An antibody Fv against an LXG domain-containing protein

The starting design is an antibody Fv that rests its heavy-chain loops on a largely helical, acidic face of an LXG domain-containing protein from Schleiferilactobacillus.

Target: MVKAQQKYLFYAKTINDVVEGITDIQEKMDPDYQQVKNAINDDTVGDIPEDKYFSIIENFTKGTNGYRDLETKLEKSTVPARLMGNHHLLVGAFKAFVAGCQAMIDSMHDDRTVDVKAFQAAEAAQDKATDDIGKYLGRVDQLV

Starting design: VH: QITLKESGPTLVKPTQTLTLTCTFSGFSRAYKFLSDSWIRQPPGKALEWLASISFTGRQFYNPSLKSRLTVTKDTSKNQVVLTMTNMDPVDTATYYCAREGKKTLAYWGQGTLVTVSS VL: DIQMTQSPSSLSTSVGDRVTITCRASQDISNKLAWYQQKPGKAPKLLIYDASKLRSGVASRFSGSGSGTDFTFTISSLQPEDVATYFCQQAYSYPLTFGQGTKLEIK

Predicted structure:
Amino acid sequence: MVKAQQKYLFYAKTINDVVEGITDIQEKMDPDYQQVKNAINDDTVGDIPEDKYFSIIENFTKGTNGYRDLETKLEKSTVPARLMGNHHLLVGAFKAFVAGCQAMIDSMHDDRTVDVKAFQAAEAAQDKATDDIGKYLGRVDQLV
Amino acid sequence: QITLKESGPTLVKPTQTLTLTCTFSGFSRAYKFLSDSWIRQPPGKALEWLASISFTGRQFYNPSLKSRLTVTKDTSKNQVVLTMTNMDPVDTATYYCAREGKKTLAYWGQGTLVTVSS
Amino acid sequence: DIQMTQSPSSLSTSVGDRVTITCRASQDISNKLAWYQQKPGKAPKLLIYDASKLRSGVASRFSGSGSGTDFTFTISSLQPEDVATYFCQQAYSYPLTFGQGTKLEIK
């Protein structure tokens, strides 16, 4: 019998580490995301320099792999029984977020074109997933 | 690009209640999990943290001012509100809102000078 | 409350010089230390977090080091646009507390 209080403390630390990790990764990706988003809105994707275009994809790929590591950390966490339902919902939302991040990368083609519909669908998927993550984190916070 | 703007009165009389609103514009989808903070700076003096409110709604206050402070947020309006009661001339300062992650303040508003004078 | 003590309170030096500012915490704060730049009439700008991590978009001439109670901020080669007041802030626990600032000027 692992003490219930120790499980809550351990899980709370895991959640804090995951949230800080999301924030760190998003800070590194956000300037490049804004550049691509602005270029899509202004119909100037083709004006992004070649070296910058591919460095953006590399940055997004590195960030998305970082999110996969955070997903694994969450999946391997020790979960208090009372939080198990919200934990499963949180993991599911995190998986959807990672999939949305990969879909955004996939919309940016090697010929330096962007499938704008796919890019925007990936944005919407990420937005929904992060809304769900926030919701489930709020429920977890209320139960501890 | 995220921007923050403080709004409210610039002149307040002693004993009155100050209410400041921080409005976020250009909100980035990437910063959903940050906390919101209020900081003040009297002219020529150090920064003083007043309050923070987490993305889950937990409130934290500077203990020396706790009885006078209330922080709330309205996520539907992208707003955070600070209320400070019983204002005094020593509370004259520039008041800032900021976005907080890891207890560091990554994004700041321009600040608003609040003068407390009869 | 964790008290943050900065030194020096002001510093005047030449373009191209190395600038060093120190910050001391009244208790162990691990690496939870941030550095800010504030230009006259402007809000502070975060330069460094976790004692040594440079924020994205901040010039590489800025650096930080230290852990525990003693921290150092360095500008490797001072530029004219670096004229500002610099603050440390502990990010270890609430209440968040700041150093009193170091006013940096060019001779």
């Amino acid at each position: 019998m692992v003490k219930a209080q120790q499980k809550y403390l351990f899980y709370a630390k895991t959640i804090n580490d995951v949230v800080e990790g999301i924030t760190d990764i998003q800070e590194k990706m956000d300037p490049d995301y804004q550049q691509v988003k602005n270029a899509i809105n202004d119909d100037t994707v083709g004006d992004i320099p070649e070296d910058k275009y591919f460095s953006i994809i590399e940055n997004f790929t590195k960030g998305t792999n970082g999110y996969r590591d955070l997903e694994t950390k969450l999946e391997k966490s020790t979960v208090p029984a009372r939080l198990m339902g919200n934990h499963h919902l949180l993991v599911g939302a995190f998986k959807a977020f990672v999939a949305g991040c990969q879909a955004m990368i996939d919309s940016m083609h090697d010929d330096r074109t962007v499938d704008v519909k796919a890019f925007q669908a990936a944005e919407a998927a990420q937005d929904k997933a992060t809304d769900d993550i926030g919701k489930y984190l709020g429920r977890v916070d209320q139960l501890v | 690009q995220i921007t923050l703007k403080e709004s409210g009165p610039t002149l307040v009389k002693p004993t009155q209640t100050l209410t400041l609103t921080c409005t976020f514009s250009g909100f980035s989808r990437a910063y959903k999990f940050l906390s919101d903070s209020w900081i003040r700076q009297p002219p020529g003096k150090a920064l003083e943290w007043l309050a923070s409110i987490s993305f889950t709604g937990r409130q934290f206050y500077n203990p020396s001012l706790k009885s006078r402070l209330t922080v709330t947020k309205d996520t539907s309006k992208n707003q955070v509100v600070l209320t400070m009661t019983n204002m005094d001339p020593v509370d004259t300062a520039t008041y800032y809102c900021a976005r907080e992650g890891k207890k560091t303040l990554a994004y700041w508003g321009q600040g608003t000078l609040v003068t407390v004078s009869s | 409350d964790i008290q943050m003590t900065q030194s020096p309170s002001s510093l005047s030096t030449s373009v191209g010089d190395r600038v060093t500012i120190t910050c001391r915490a009244s208790q162990d704060i691990s690496n939870k230390l941030a550095w800010y730049q504030q230009k006259p009439g402007k809000a502070p700008k975060l330069l460094i977090y976790d004692a040594s991590k440079l924020r994205s978009g901040v010039a590489s001439r800025f650096s930080g080091s230290g852990s525990g109670t003693d921290f150092t901020f360095t500008i490797s080669s001072l530029q004219p646009e670096d004229v500002a007041t610099y603050f440390c802030q502990q990010a270890y626990s609430y209440p968040l507390t700041f150093g009193q600032g170091t006013k940096l000027e060019i001779k």

Residues are numbered sequentially along each chain. Heavy-chain Phe33 and Phe55 cover a nonpolar patch that includes target Val19, Ile22, Ile133 and Leu137. Around it, heavy-chain Arg29, Lys32, Arg58 and Lys102 pair with target Asp127, Asp131, Asp141 and Asp24, respectively. All structures and outcomes here come from computational prediction, and none is measured.

Problem. Heavy-chain Lys32 forms a salt bridge with target Asp131 and hydrogen bonds with Thr130 and the Asp127 backbone, while heavy-chain Arg58 pairs with target Asp141. What happens to binding with glutamine in place of Lys32 and glycine in place of Arg58?

Solution. Predicted binding falls sharply. The glutamine keeps only a hydrogen bond to target Thr130, and the glycine makes no lasting contact. Losing both salt bridges is the likely cause, though their shares cannot be separated. The starting sequence remains the working design.

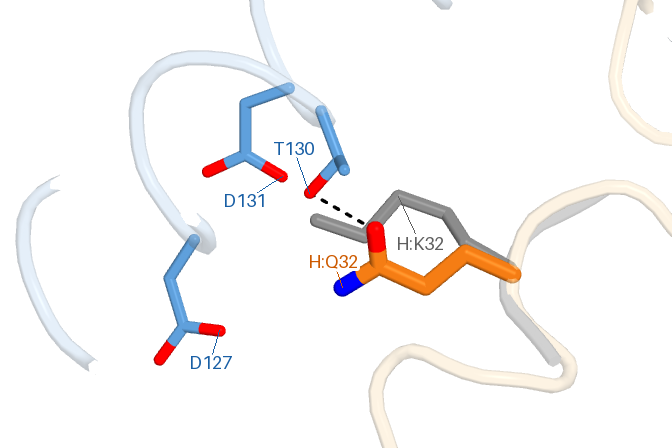
Glutamine (orange) in place of heavy-chain Lys32 (gray), with target Asp127, Thr130 and Asp131 (blue). Here and below, any dashes link polar atoms that lie close in one sampled model; the text goes by what most predictions agree on, which may be fewer bonds.

Problem. Heavy-chain Ala30 rests against target Gln26, and heavy-chain Thr56 lies on target Gly138 and hydrogen-bonds to Asp141. How would you describe the impact of glutamine in place of both Ala30 and Thr56?

Solution. Strongly negative, by prediction. Heavy-chain Gln30 still meets target Gln26, while heavy-chain Gln56 touches target Asp141 without the hydrogen bond. That loss may matter, but either substitution could be responsible.

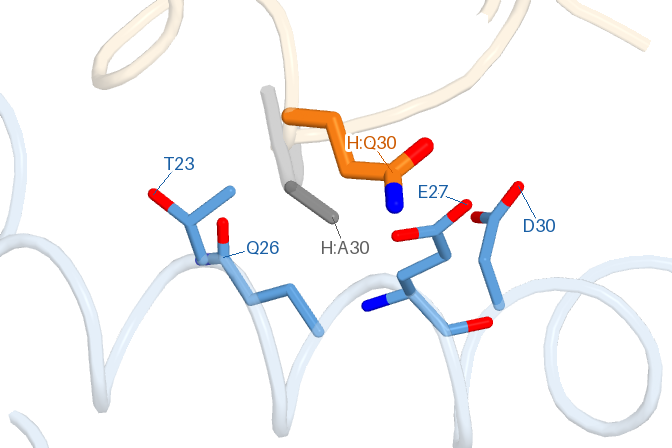
Glutamine in place of heavy-chain Ala30, with target Gln26 and its neighbours.

Problem. A mutant has glutamate in place of heavy-chain Thr56, which contacts target Gly138 and Asp141, and tyrosine in place of light-chain Arg55, which has no stable contact. Which binds more tightly, mutant or working design?

Solution. The working design, by a wide predicted margin. The mutant cannot be placed reliably on the target, so its contacts are unknown. Repulsion between the glutamate and target Asp141 is one possible cause.

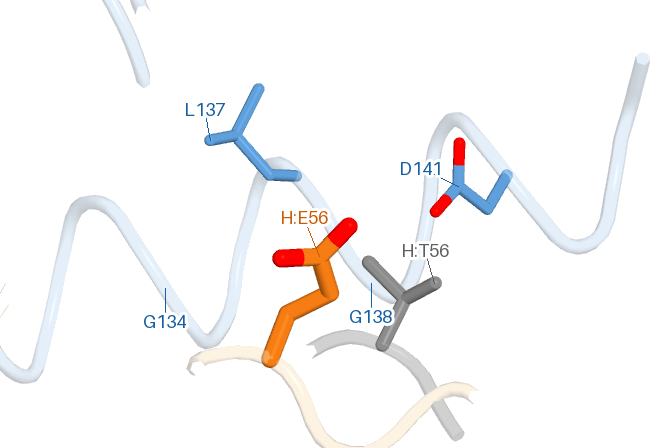
Glutamate in place of heavy-chain Thr56, with target Gly138 and Asp141.

Problem. Neither heavy-chain Leu105 nor Ala106 consistently touches the target. What happens to binding with phenylalanine in place of Leu105 and arginine in place of Ala106?

Solution. Predicted binding increases, and both substitutions enter the working design. The arginine forms salt bridges with target Asp24 and Glu27, while the phenylalanine finds no regular partner. Charge pairing is a plausible explanation, although neither substitution is tested alone.

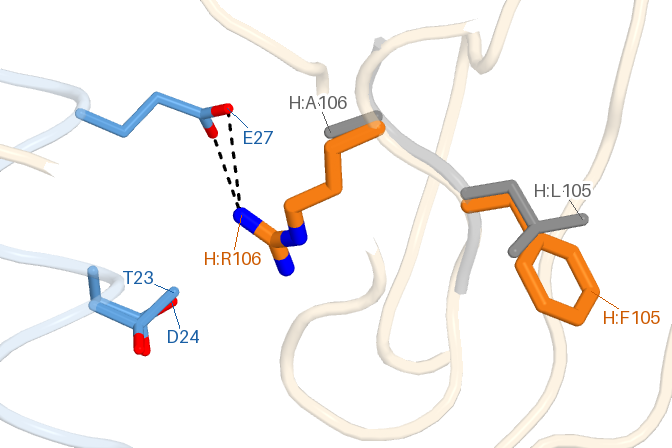
Arginine and phenylalanine in place of heavy-chain Ala106 and Leu105, with target Thr23, Asp24 and Glu27.

Problem. Heavy-chain Tyr31 touches and hydrogen-bonds to target Asp30, and heavy-chain Phe33 sits against target Ile22, Thr130 and Ile133. What is the impact of glycine in place of Tyr31 and glutamine in place of Phe33?

Solution. Negative, the prediction suggests. The glycine only grazes target Gln26, and the glutamine brushes the nonpolar patch. Lost packing and a polar amide in greasy surroundings could both contribute.

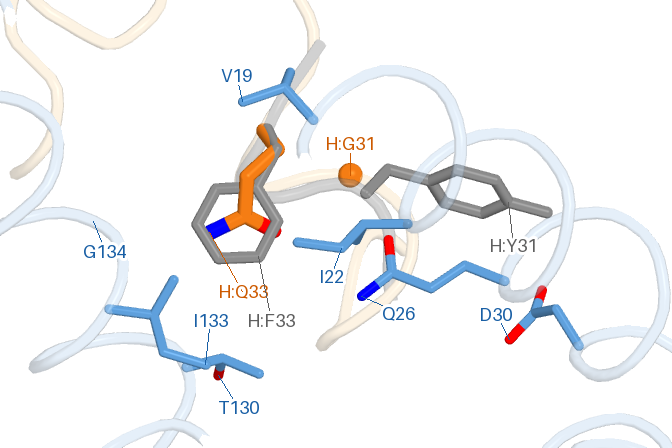
Glutamine and glycine in place of heavy-chain Phe33 and Tyr31, with target Ile22, Gln26, Asp30 and Ile133.

Problem. Heavy-chain Tyr107 lightly touches target Glu27. Compare a mutant carrying glycine in place of Tyr107 with the working design: which binds more tightly?

Solution. Neither; they are predicted to be about equivalent, so the tyrosine stays. The glycine has no persistent contact, which suggests the ring adds little here.

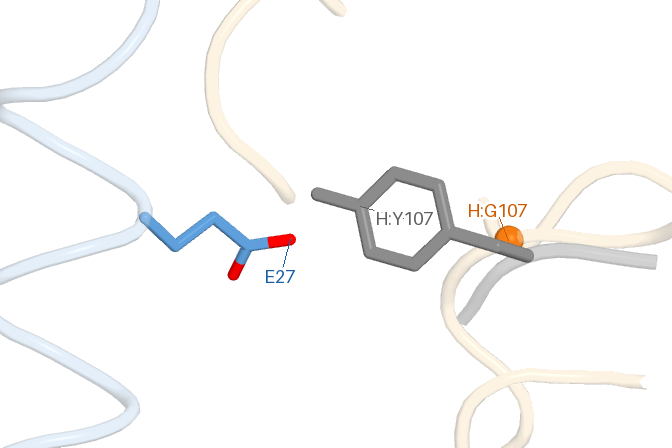
Glycine in place of heavy-chain Tyr107, with target Glu27.

Problem. The backbone of heavy-chain Ala30 now hydrogen-bonds to target Gln26. What happens to binding with glutamine in place of Ala30 alone?

Solution. Predicted binding stays put, and alanine is retained. The glutamine keeps the backbone bond and leans on target Gln26. This points to glutamine at heavy-chain position 56 as the trouble in the earlier pair, though the background has since changed.

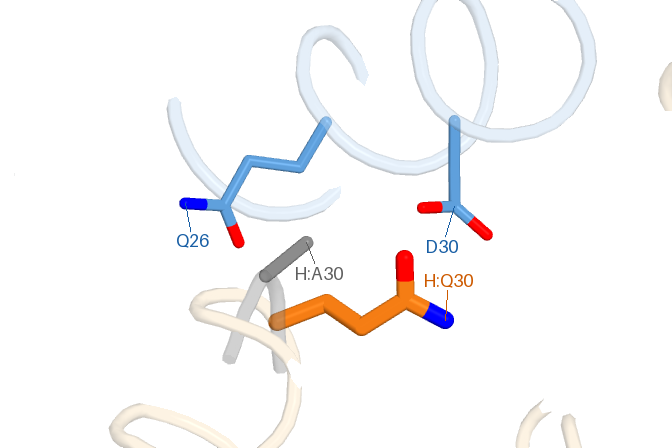
Glutamine in place of heavy-chain Ala30, with target Gln26 and Asp30.

Problem. Heavy-chain Gly101 just reaches target Thr23. How would you describe the impact of arginine in place of Gly101?

Solution. The predicted impact is negative. The arginine forms salt bridges with target Glu20, Asp24 and Glu27, but heavy-chain Arg106 loses its bridge to target Asp24, and light-chain Arg55 loses one it has acquired to target Glu27. The new charge probably competes for partners already taken.

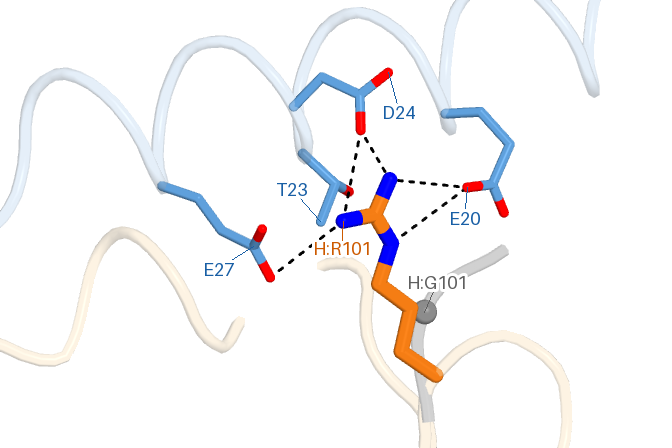
Arginine in place of heavy-chain Gly101, with target Glu20, Thr23, Asp24 and Glu27.

Problem. Heavy-chain Ser28 has no dependable target contact at this stage. Which binds more tightly, the working design or a mutant with threonine in place of Ser28?

Solution. The mutant is predicted to, and it becomes the working design. The threonine only skims target Asp30. However, heavy-chain Arg29 gains a hydrogen bond to target Tyr33 and a salt bridge to Glu123, and heavy-chain Tyr31 settles against target Gln26, while heavy-chain Ala30 and Lys32 lose some contacts. The branched side chain may act by adjusting the loop's shape.

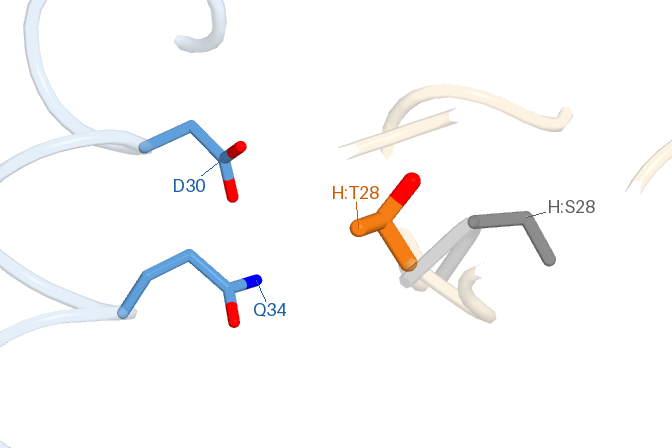
Threonine in place of heavy-chain Ser28, with target Asp30 and Gln34.

Problem. Heavy-chain Lys32 pairs with target Asp131. What happens to binding with serine in place of Lys32?

Solution. Computed binding decreases. The serine scarcely reaches target Thr130 and cannot form the salt bridge, and heavy-chain Arg29 loses its bridge to target Glu123. Together with the earlier glutamine mutant, this suggests the position needs a long, positive side chain.

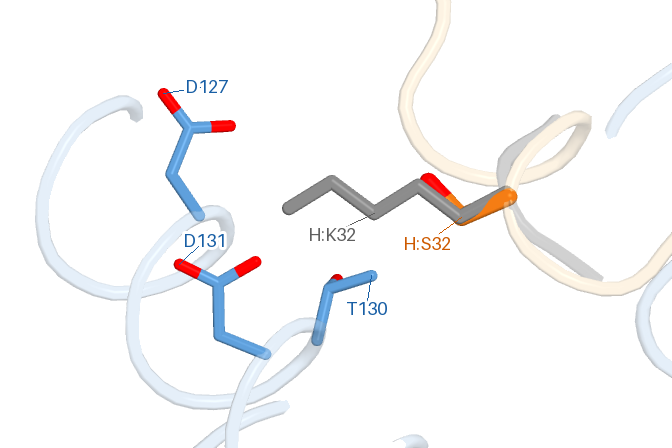
Serine in place of heavy-chain Lys32, with target Asp127, Thr130 and Asp131.

Problem. Heavy-chain Phe33 contacts target Ile22, Thr130 and Ile133, while light-chain Lys53 has no regular target partner. What is the impact of leucine in place of Phe33 and threonine in place of Lys53?

Solution. Positive, according to the prediction, and both are carried forward. The leucine lightly touches target Val19, Ile22, Thr23, Thr130, Ile133 and Gly134, and the threonine stays unengaged. Heavy-chain Arg29 trades salt bridges with target Glu123 and Asp127 for one with Asp30, and the heavy-chain Thr28 backbone bonds to target Gln26. A smaller nonpolar residue may let the loop reseat, but this pair alone cannot assign credit.

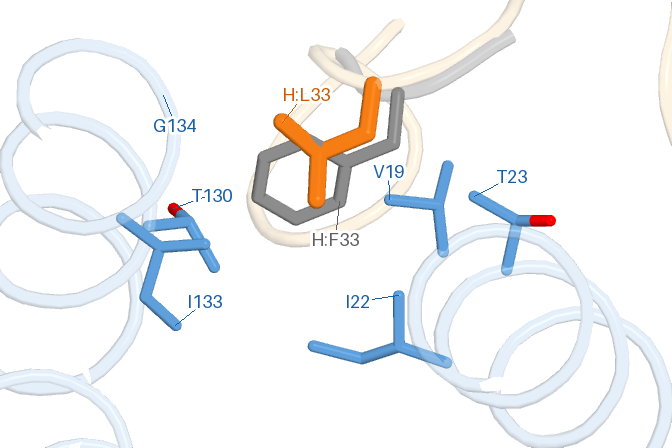
Leucine in place of heavy-chain Phe33, with target Val19, Ile22, Thr130 and Ile133.

Problem. A mutant carries serine in place of heavy-chain Thr104 and isoleucine in place of light-chain Ser93, positions without sustained target contact. Does it or the working design bind more tightly?

Solution. Neither stands out in the prediction, so the working design is unchanged. Neither new residue engages the target, and contact shifts elsewhere seem to matter little.

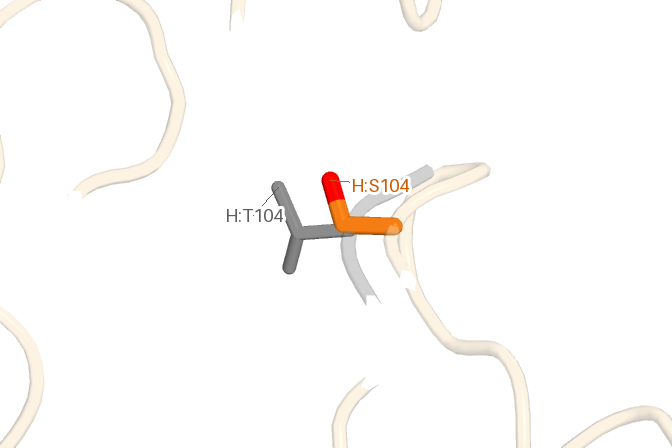
Serine in place of heavy-chain Thr104, with no target residue near enough to show.

Problem. Heavy-chain Ala30 now nestles against target Ile22, Thr23 and Gln26, with a backbone hydrogen bond to Gln26. What happens to binding with phenylalanine in place of Ala30?

Solution. Binding is predicted to decrease. The ring reaches target Ile22, Tyr67, Phe97, Thr130 and Ile133, and the backbone bond survives. Yet heavy-chain Thr28 loses its bond to target Gln26, and heavy-chain Arg29 no longer lies against target Gln26 and Asp127. Light-chain Asp50 also approaches the like-charged target Asp24. The bulk probably displaces the loop.

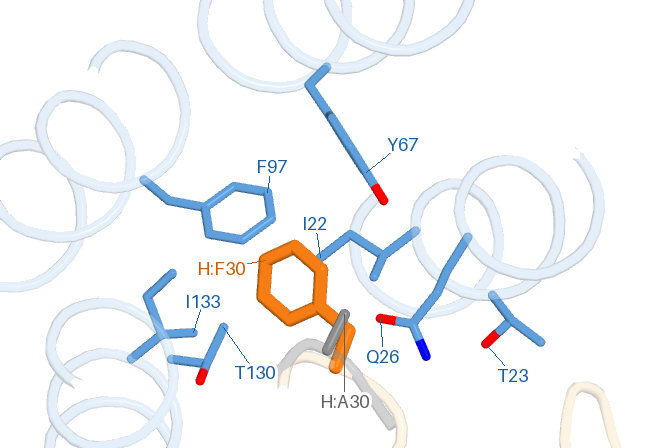
Phenylalanine in place of heavy-chain Ala30, with target Ile22, Gln26, Tyr67 and Phe97.

Problem. Heavy-chain Leu33 makes glancing contacts around target Ile22 and Ile133. How would you describe the impact of restoring phenylalanine in place of Leu33?

Solution. Negative, as modelled. The ring again presses on target Ile22, Thr130 and Ile133, and heavy-chain Arg29 regains its bridge to target Asp127. But that arginine loses target Gln26 and Asp30, and heavy-chain Thr28 loses its backbone bond. This reversal isolates a predicted benefit from leucine, probably through the way the surrounding loop sits.

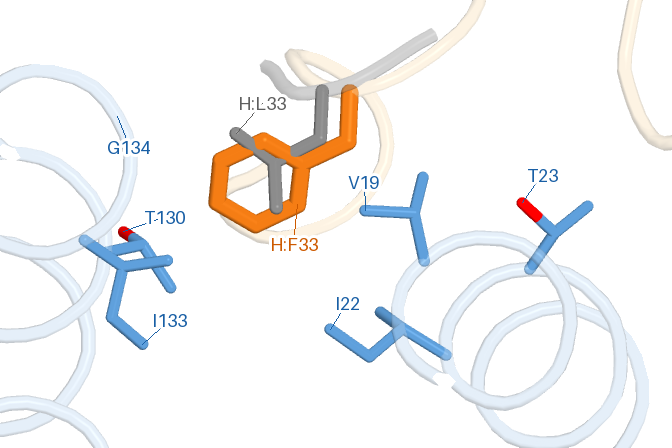
Phenylalanine in place of heavy-chain Leu33, with target Ile22, Thr130 and Ile133.

Problem. Light-chain Arg55 lies against target Glu27 and forms a salt bridge with it. Which binds more tightly, a mutant with lysine in place of Arg55 or the working design?

Solution. Neither; predicted binding is similar, and arginine stays. The lysine only grazes target Glu27, but heavy-chain Arg106 gains packing against that glutamate and may compensate.

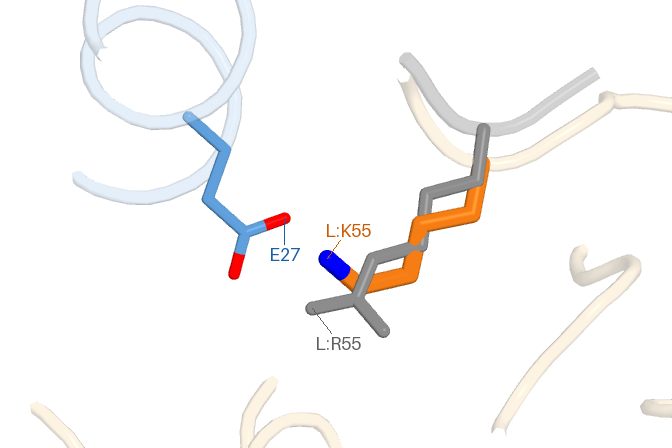
Lysine in place of light-chain Arg55, with target Glu27.

Problem. Heavy-chain Tyr31 covers target Gln26, Glu27 and Asp30, and heavy-chain Lys102 rests on target Glu20. What happens to binding with histidine in place of Tyr31 and arginine in place of Lys102?

Solution. Predicted binding decreases. The arginine forms salt bridges with target Glu20 and Asp24, but light-chain Tyr49 loses its hydrogen bond and packing with target Asp24, and the histidine misses target Glu27. Crowding at the aspartate, the smaller ring, or both may be responsible.

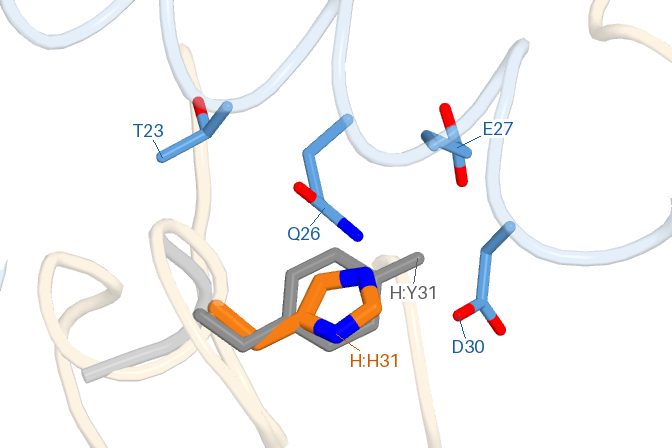
Histidine in place of heavy-chain Tyr31, with target Gln26, Glu27 and Asp30.

The best design overall carries heavy-chain Thr28, Leu33, Phe105 and Arg106 and light-chain Thr53. It is predicted to bind far better than the start, with a confidently modelled interface.

Final design: VH: QITLKESGPTLVKPTQTLTLTCTFSGFTRAYKLLSDSWIRQPPGKALEWLASISFTGRQFYNPSLKSRLTVTKDTSKNQVVLTMTNMDPVDTATYYCAREGKKTFRYWGQGTLVTVSS VL: DIQMTQSPSSLSTSVGDRVTITCRASQDISNKLAWYQQKPGKAPKLLIYDASTLRSGVASRFSGSGSGTDFTFTISSLQPEDVATYFCQQAYSYPLTFGQGTKLEIK

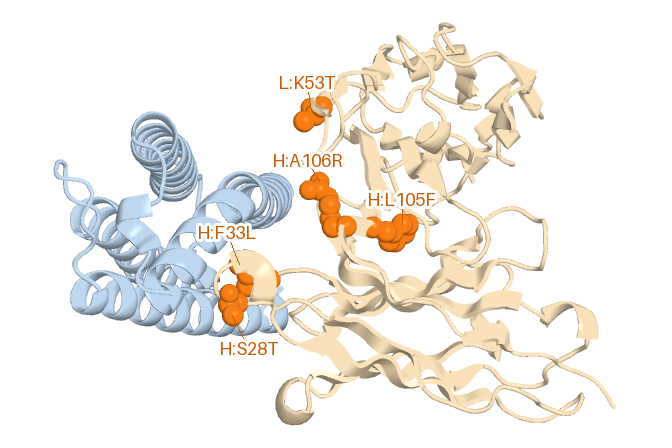
The final complex, with the target pale blue, the binder pale orange and side chains that differ from the start as orange spheres.

The predictions favor a binder whose first heavy-chain loop fits closely around target Gln26. On the heavy chain, that means threonine at 28, arginine at 29, alanine at 30 (glutamine is tolerated in an earlier background), probably tyrosine at 31, and leucine over phenylalanine at 33. Heavy-chain Phe55, never varied, supplies nonpolar contact with target Val19 and Leu137.

They also favor positive charges and hydrogen-bond donors spread across the target's acids: heavy-chain Lys32 at target Asp127 and Asp131, heavy-chain Thr56 and Arg58 at target Asp141, and heavy-chain Arg106 with light-chain Tyr49 and Arg55 at target Asp24 and Glu27. In the heavy chain, they argue against removing the charge at 32, placing a bulky ring at 30, adding a competing arginine at 101 and, less certainly, putting glutamine or glutamate at 56. On this surface, extra contacts at one position often appear to cost more among its neighbours than they gain.